Scientist: The target is a YhcH/YjgK/YiaL family protein from Spirochaetota.

Target sequence: MIAATVADLPRYKGLGENLDRAIDWILEGSWKTWKEDGKLPIDGDRVFALFMHYDSKLPQDALFETHRNHIDIQMLLEGEELVEVRKDEGLEVAVPYVDDIELQNIPDDRSHVCVLKPGGALVLFPEDAHRPSMAYDGVPRPCRKMVLKVLL

Starting minibinder sequence: NNNSSENSSYSFYYDTLFKMIMALAKKLAKLMKNADDGDEKGRKKIKKTMRALIILFRMLMKLKYQ

The predicted pose of the binder on its target:
């Protein structure tokens, strides 16, 4: 995984053509004025953005997830949340794989916990199992998020 | 092509979430069929699967009424 500020994302170019395209699009800044939920194509099916709003979850209600075909670039536009990240090893399947998502049960041990807030970015590769959208203070609160889906 | 209808987060997540609930219901049925009274490990898996189903159903309901 990569945990960085949005401003520092250019340092991570050169890892893949579609990832470079996603980073360039983020730097162009058109997402800053986008207010609607939904899918925004950036480069056909290779790079697209998902905009969403939700209330953060109690940690016990946030499952781990993995993606096989896409890199996630997660950027919170409003609010704050916790995201737990670990290597995809020894996790018990909770929900079988569908539409590039597999969900895993929460293991008994803890992993790396990130605070995601405006100005930060989290780049998650297929090996990065992640448990997103958690309330950091135990109280569900409004969040707005952009997730770039980057085809491997 | 109508990109505005494709950009609805409700449409994008609803179908996937519904598929996940259906797959999880199938998994639950298999776990219940294979479990016996003395299988504590199987009972634990059933409880976790039921909890995951409740979580997904709550997410689906939030998307529909959001």
């Amino acid at each position: 995984m990569i945990a960085a500020t949005v401003a520092d994302l250019p340092r991570y170019k050169g890892l893949g053509e579609n990832l470079d395209r996603a980073i360039d699009w983020i730097l162009e800044g058109s997402w800053k004025t986008w207010k609607e939920d939904g899918k925004l194509p950036i480069d056909g099916d290779r790079v697209f953005a998902l905009f969403m709003h939700y209330d953060s979850k109690l940690p016990q209600d946030a499952l781990f997830e993995t993606h096989r075909n896409h890199i996630d670039i997660q950027m919170l536009l409003e609010g704050e949340e916790l995201v737990e990240v670990r290597k995809d090893e020894g996790l018990e399947v909770a929900v079988p794989y569908v539409d590039d998502i597999e969900l895993q049960n929460i293991p008994d041990d803890r992993s790396h916990v990130c605070v995601l807030k405006p100005g930060g970015a989290l780049v998650l590769f297929p090996e990065d199992a992640h448990r997103p959208s958690m309330a950091y203070d135990g109280v569900p609160r409004p969040c707005r998020k952009m997730v770039l889906k980057v085809l491997l | 092509n109508n990109n505005s209808s494709e950009n609805s987060s409700y449409s994008f997540y609803y179908d996937t979430l519904f598929k996940m609930i259906m797959a999880l219901a199938k998994k639950l049925a298999k776990l219940m069929k294979n479990a016996d009274d003395g299988d504590e490990k199987g009972r634990k898996k059933i409880k976790k699967t039921m909890r995951a189903l409740i979580i997904l159903f709550r997410m689906l309901m939030k998307l529909k009424y959001q």

Colleague: All structures and outcomes here are computed predictions, with no experimental check.

Scientist: The first round makes the binder replacements E6→I and N7→G. Does the variant retain, exceed or fall short of the starting design's binding?

Colleague: It is predicted to retain it. These loop residues only graze target K39 and D37, and their replacements make no lasting contact. The pose shifts and binder Q66 leaves target H53. The starting sequence remains the working design.

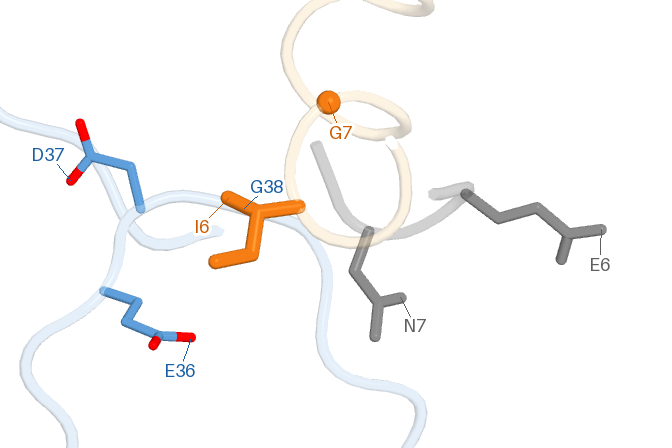
E6→I and N7→G near target E36, D37 and G38, with old side chains gray, new ones orange and target residues blue. Only one of the repeated predictions is pictured each time, with dashes for its possible hydrogen bonds; some don't hold up in repeat predictions, and the text doesn't count them.

Scientist: What's the binding verdict on S9→Y, Y13→V and I55→Y?

Colleague: Unfavorable: much weaker predicted binding, with no reliable placement. Binder Y13 normally rests against target M52, and I55, in the second helix, against target D61 and L63. Valine may reach too little and tyrosine may crowd its site, but the three effects can't be separated.

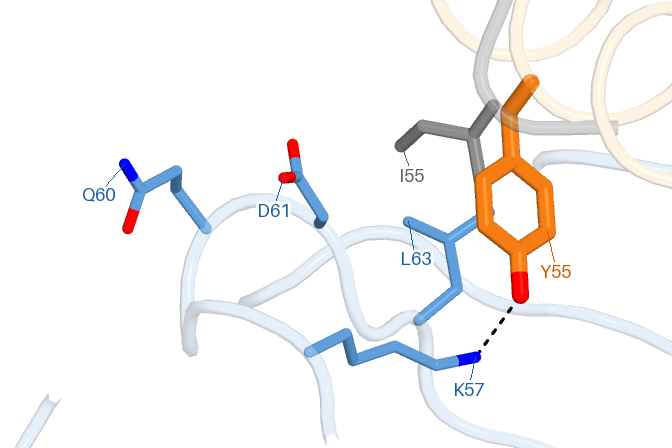
I55→Y with target K57, Q60, D61 and L63.

Scientist: Is binding preserved, improved or reduced following E6→D, K19→F and R58→I?

Colleague: Sharply reduced in the prediction, and the binder's position becomes uncertain. Its K19, in the first helix, lies along target V98 and forms a salt bridge with D99, which phenylalanine cannot do. R58→I also removes a positive charge near target D61. Either loss could matter.

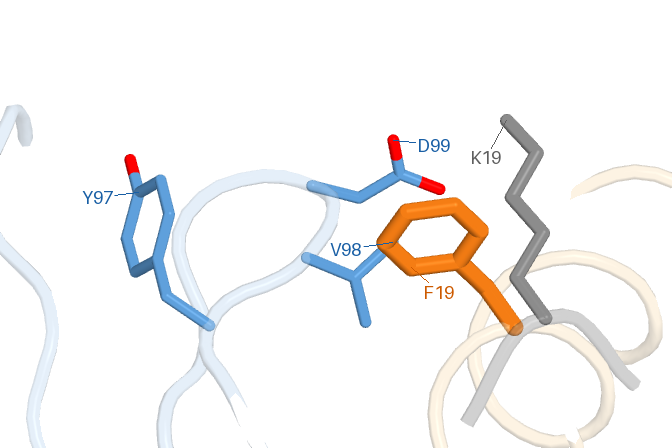
K19→F with target Y97, V98 and D99.

Scientist: Do S9→T, M20→F, L24→V and K48→A together match the working design?

Colleague: They fall short of its predicted binding. Binder F20 and V24 keep their predecessors' hydrophobic partners, and T9 gains a hydrogen bond to the backbone of target K39. However, A48 gives up the salt bridge to target E92, and binder F12 and T16 lose some packing, which may outweigh that gain.

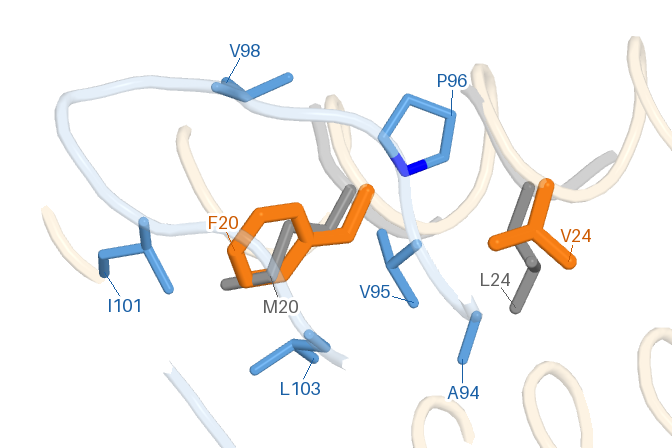
M20→F and L24→V with target A94, V95, P96, V98, I101 and L103.

Scientist: What's the verdict on E6→V, K27→Y and I55→T?

Colleague: Unfavorable: far weaker modelled binding, without a dependable pose. In the working design, K27 hydrogen-bonds to the backbone of target V93 and A94, which tyrosine may not reproduce. Threonine at binder 55 also offers target L63 less nonpolar surface than isoleucine.

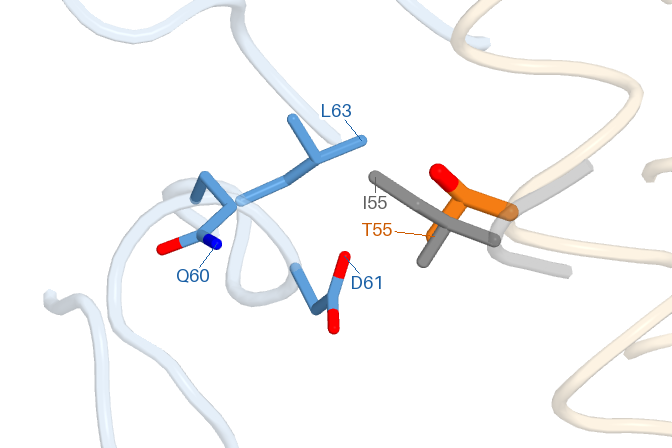
I55→T with target Q60, D61 and L63.

Scientist: How does binding respond to N7→S, F12→Y, L24→W and R58→V?

Colleague: It is predicted to drop steeply, and no clear docking emerges. Binder F12 nestles against target K39, F48 and L50, where an added hydroxyl might be unwelcome. Tryptophan may also be too bulky for the place where binder L24 meets target V95.

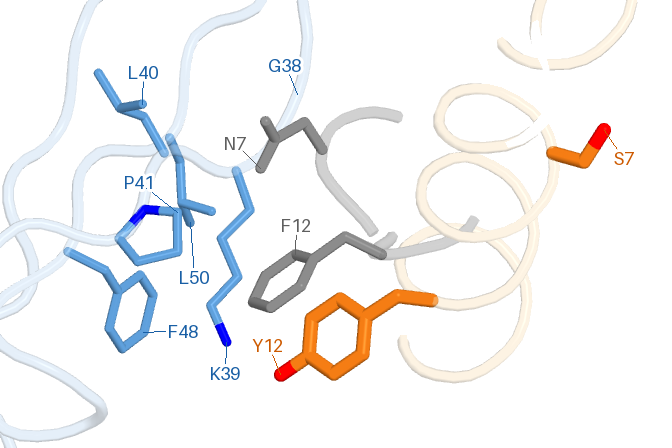
F12→Y and N7→S with target G38, K39, L40, P41, F48 and L50.

Scientist: Does the L56→R, M59→E variant retain, exceed or fall short of the working design's binding?

Colleague: It falls far short in the prediction and can't be placed with confidence. Binder L56 contacts target V95, while M59 only brushes target K57. Both become charged, and putting arginine against a hydrophobic valine is plausibly costly.

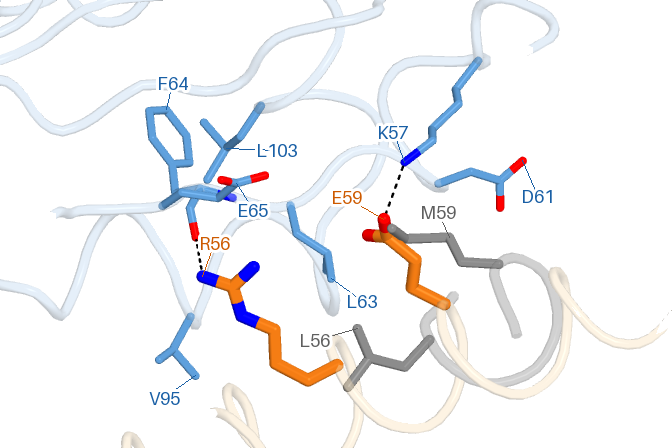
L56→R and M59→E with target K57, D61, L63, F64, E65, V95 and L103.

Scientist: And the verdict on K19→M with Q66→R?

Colleague: Unfavorable: much weaker computed binding, with the pose unresolved. Methionine keeps a long chain but cannot form the salt bridge to target D99. Binder Q66, the last residue, touches target H53 and hydrogen-bonds to its backbone, an arrangement arginine might disturb.

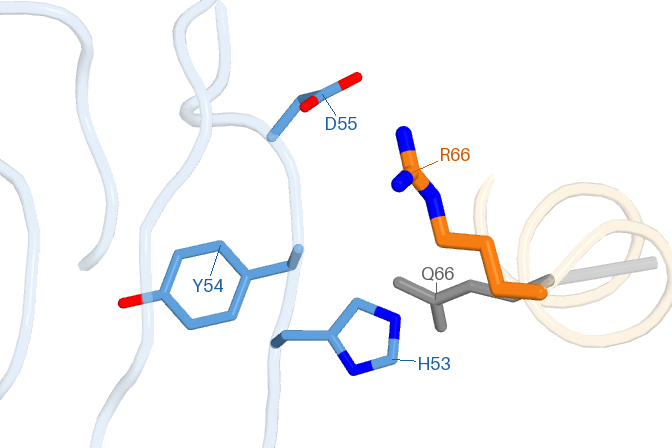
Q66→R with target H53, Y54 and D55.

Scientist: Is binding preserved, improved or reduced after N1→S, N2→S, R58→K and K64→I?

Colleague: Improved, by prediction, and this becomes the working design. Binder R58 only skims target D61, whereas K58 forms a salt bridge with it. The other three positions make no lasting contact before or after. Binder K19 and K48 also nestle closer to target D99 and E92, though binder F12 leaves target F48. The new bridge is a plausible cause, but isn't tested alone.

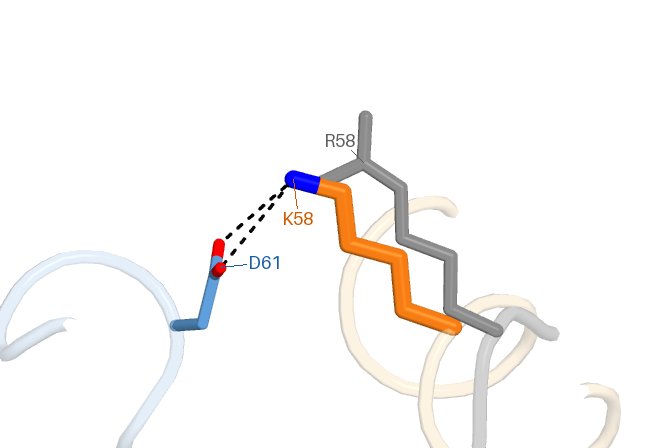
R58→K with target D61.

Scientist: How do Y13→W, M20→I and L24→F compare with that design?

Colleague: They fall well short of its predicted binding and yield no trustworthy pose. Binder M20 fits among target V95, V98, I101 and L103. A branched isoleucine there, with larger rings at binder 13 and 24, may spoil the fit even though all three are hydrophobic.

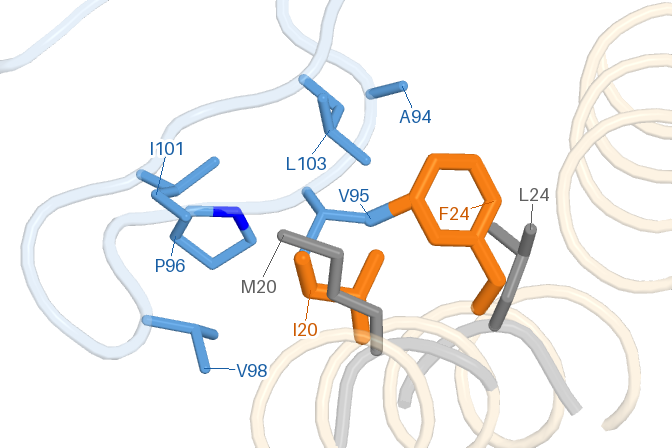
M20→I and L24→F with target A94, V95, P96, V98, I101 and L103.

Scientist: What's the binding verdict on N7→G, S8→G and A23→I?

Colleague: Favorable: stronger predicted binding, so all three enter the working design. Binder A23, in the first helix, has no steady partner, but isoleucine reaches target P96 and V98. Neither glycine holds on to the target. Extending the hydrophobic patch seems the likeliest explanation, although the glycines could contribute.

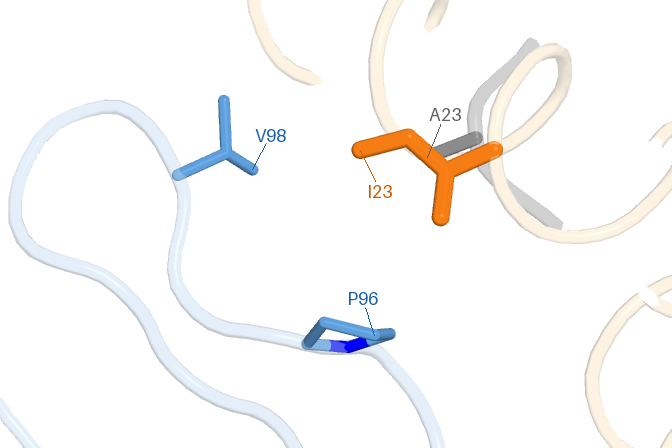
A23→I with target P96 and V98.

Scientist: What happens to binding with M20→W, L24→W, K58→Y and M59→D?

Colleague: It is greatly reduced in the prediction, leaving the placement in doubt. Two tryptophans may overfill the space around target V95. Meanwhile, binder Y58 cannot keep the salt bridge to target D61, and D59 adds a negative charge nearby.

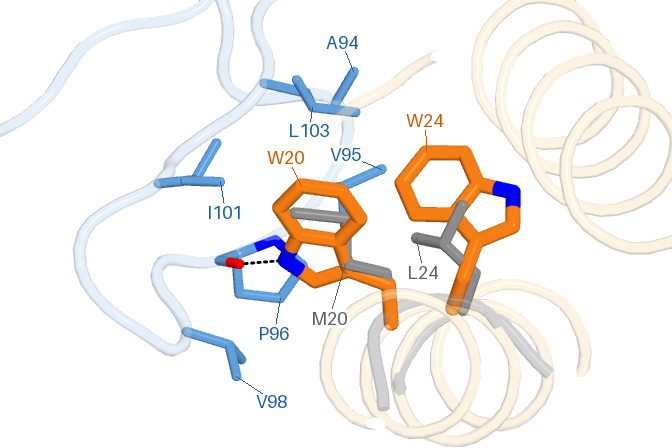
M20→W and L24→W with target A94, V95, P96, V98, I101 and L103.

Scientist: Does the Y10→F, I23→L, I55→M variant retain, exceed or fall short of the working design's binding?

Colleague: It is predicted to fall short. Binder F10 gains target M52, M55 adds target A62, and F12 gains target K39 and F48. But binder L23 keeps only target V98, losing P96, the K58 salt bridge disappears, and K48 sits less snugly against target E92. The added contacts apparently don't compensate.

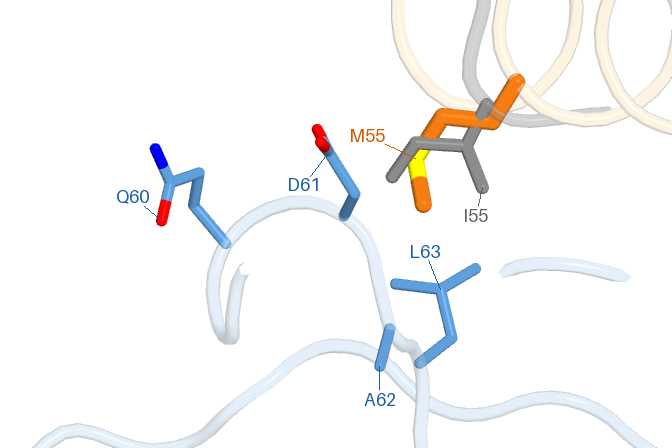
I55→M with target Q60, D61, A62 and L63.

Scientist: What's the verdict on L56→S and Q66→P?

Colleague: Unfavorable: far weaker expected binding. Proline at binder 66 loses both the contact and the hydrogen bond with target H53. Serine loses the light touch of binder L56 on target V95 and L103, and might also destabilize the second helix.

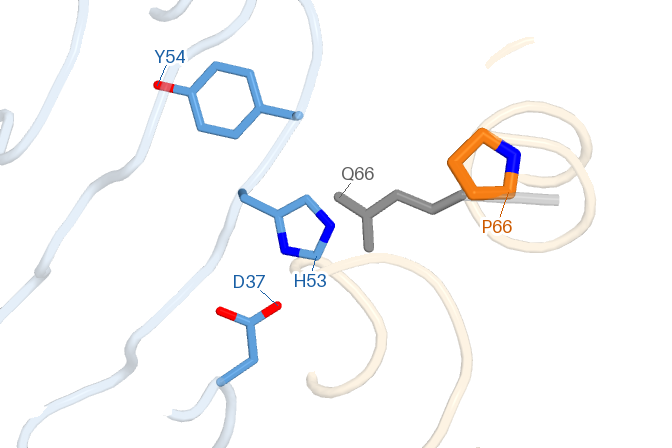
Q66→P with target D37, H53 and Y54.

Scientist: Is binding preserved, improved or reduced following S9→T, Y10→L, Y13→Q and Y65→A?

Colleague: Preserved in the prediction, so the working design stays. The pose shifts, with binder T9 and L10 both grazing target I101. Binder Q13 loses tyrosine's contact with target M52, and position 65 has no steady partner either way. The loop seems able to manage without a ring at 13.

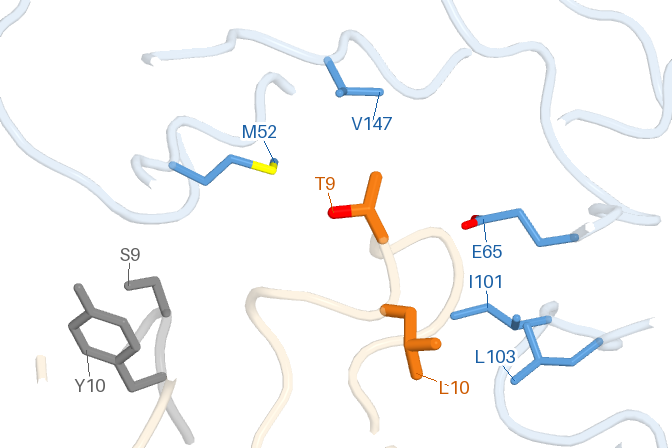
S9→T and Y10→L with target M52, E65, I101, L103 and V147.

Scientist: Do T16→R, L24→F and A52→I keep up with the working design?

Colleague: They fall far short of its modelled binding, with no convincing pose. Binder T16 hydrogen-bonds to target D99. Arginine suits that charge but may be too long, and the larger residues at binder 24 and 52 could crowd target V95 and A94.

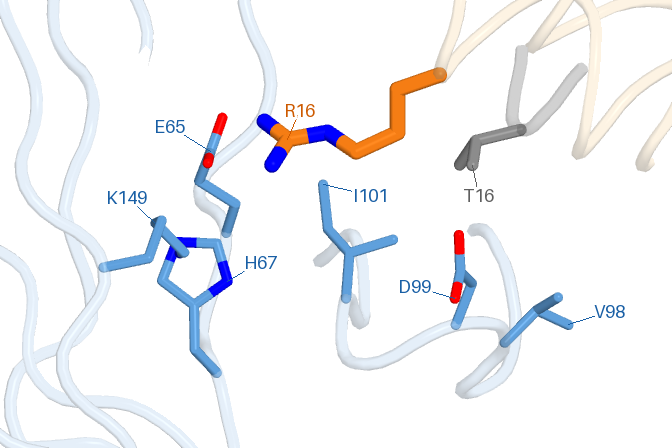
T16→R with target E65, H67, V98, D99, I101 and K149.

Scientist: What's the binding verdict on Y10→N and K62→A?

Colleague: Favorable: stronger predicted binding, and both are carried forward. The old side chains only brush the target, Y10 at D37 and H53 and K62 at K57, and the new ones make no lasting contact. The pose shifts so that binder F12 gains target K39 and F48 and binder Y13 gains target I101, while binder K19 and I23 lose some packing. The benefit looks indirect, perhaps from a better-seated loop.

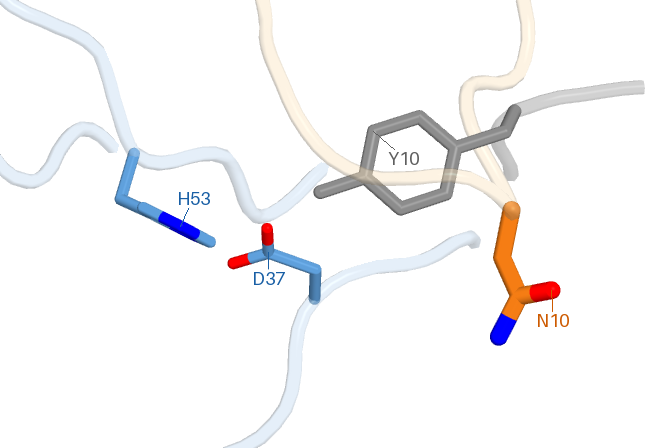
Y10→N with target D37 and H53.

Scientist: How does binding fare with S5→G and I54→R?

Colleague: It is predicted to be preserved, and the working design is unchanged. The pose moves, but neither binder position engages the target before or after, which may explain why even a new charge is tolerated.

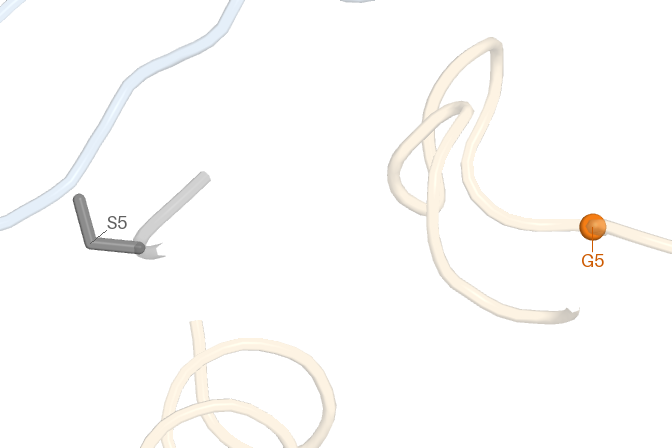
S5→G, with no target residue close enough to draw.

Scientist: Does the Y14→F, F18→M variant retain, exceed or fall short of the working design's binding?

Colleague: It retains it, by prediction, and isn't adopted. Both positions lie in the binder's first helix without steady target contact. Binder I23 regains target V98, to no evident benefit.

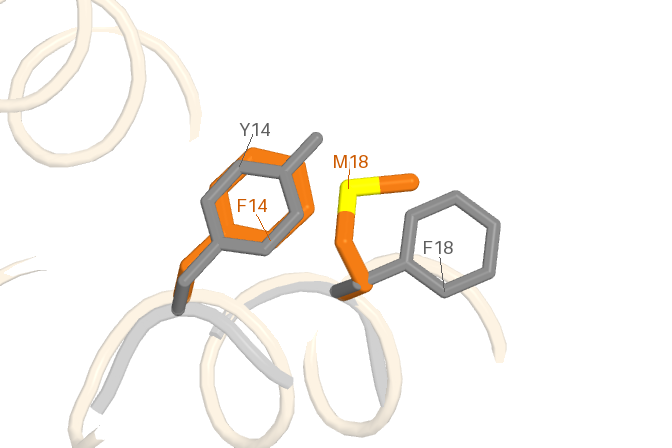
Y14→F and F18→M, with no target residue close enough to draw.

Scientist: Which design is best overall?

Colleague: The one carrying N1→S, N2→S, N7→G, S8→G, Y10→N, A23→I, R58→K, K62→A and K64→I. It is predicted to bind far better than the start, with a confidently modelled interface.

Final sequence: SSNSSEGGSNSFYYDTLFKMIMILAKKLAKLMKNADDGDEKGRKKIKKTMRALIILFKMLMALIYQ

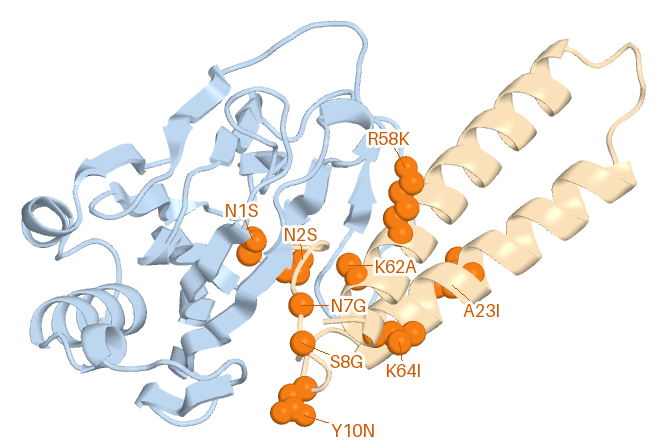
The whole final complex, with the target pale blue, the binder pale orange and side chains that differ from the start as orange spheres.

Scientist: What does this target want from a binder?

Colleague: The predictions favor medium-sized hydrophobic side chains along the first helix: binder M20 against target V95, V98, I101 and L103, I23 against P96, and L24 against V95. In the binder's loop, F12 meets target K39, F48 and L50, and the more replaceable Y13 meets L50 and I101. On the second helix, binder I55 covers target D61 and L63.

Around these, they favor positive charges facing the target's acids: binder K19 to D99, K48 to E92, and R51 and K58 to D61. Hydrogen bonds run from binder T16 to target D99, and from binder R51 and Q66 to the backbone of target Q60 and H53.

They disfavor aromatic rings at binder 20 and 24, replacing T16, I55, L56 or Q66, and removing those salt bridges. Since every round combines replacements, these warnings are inferences about individual positions.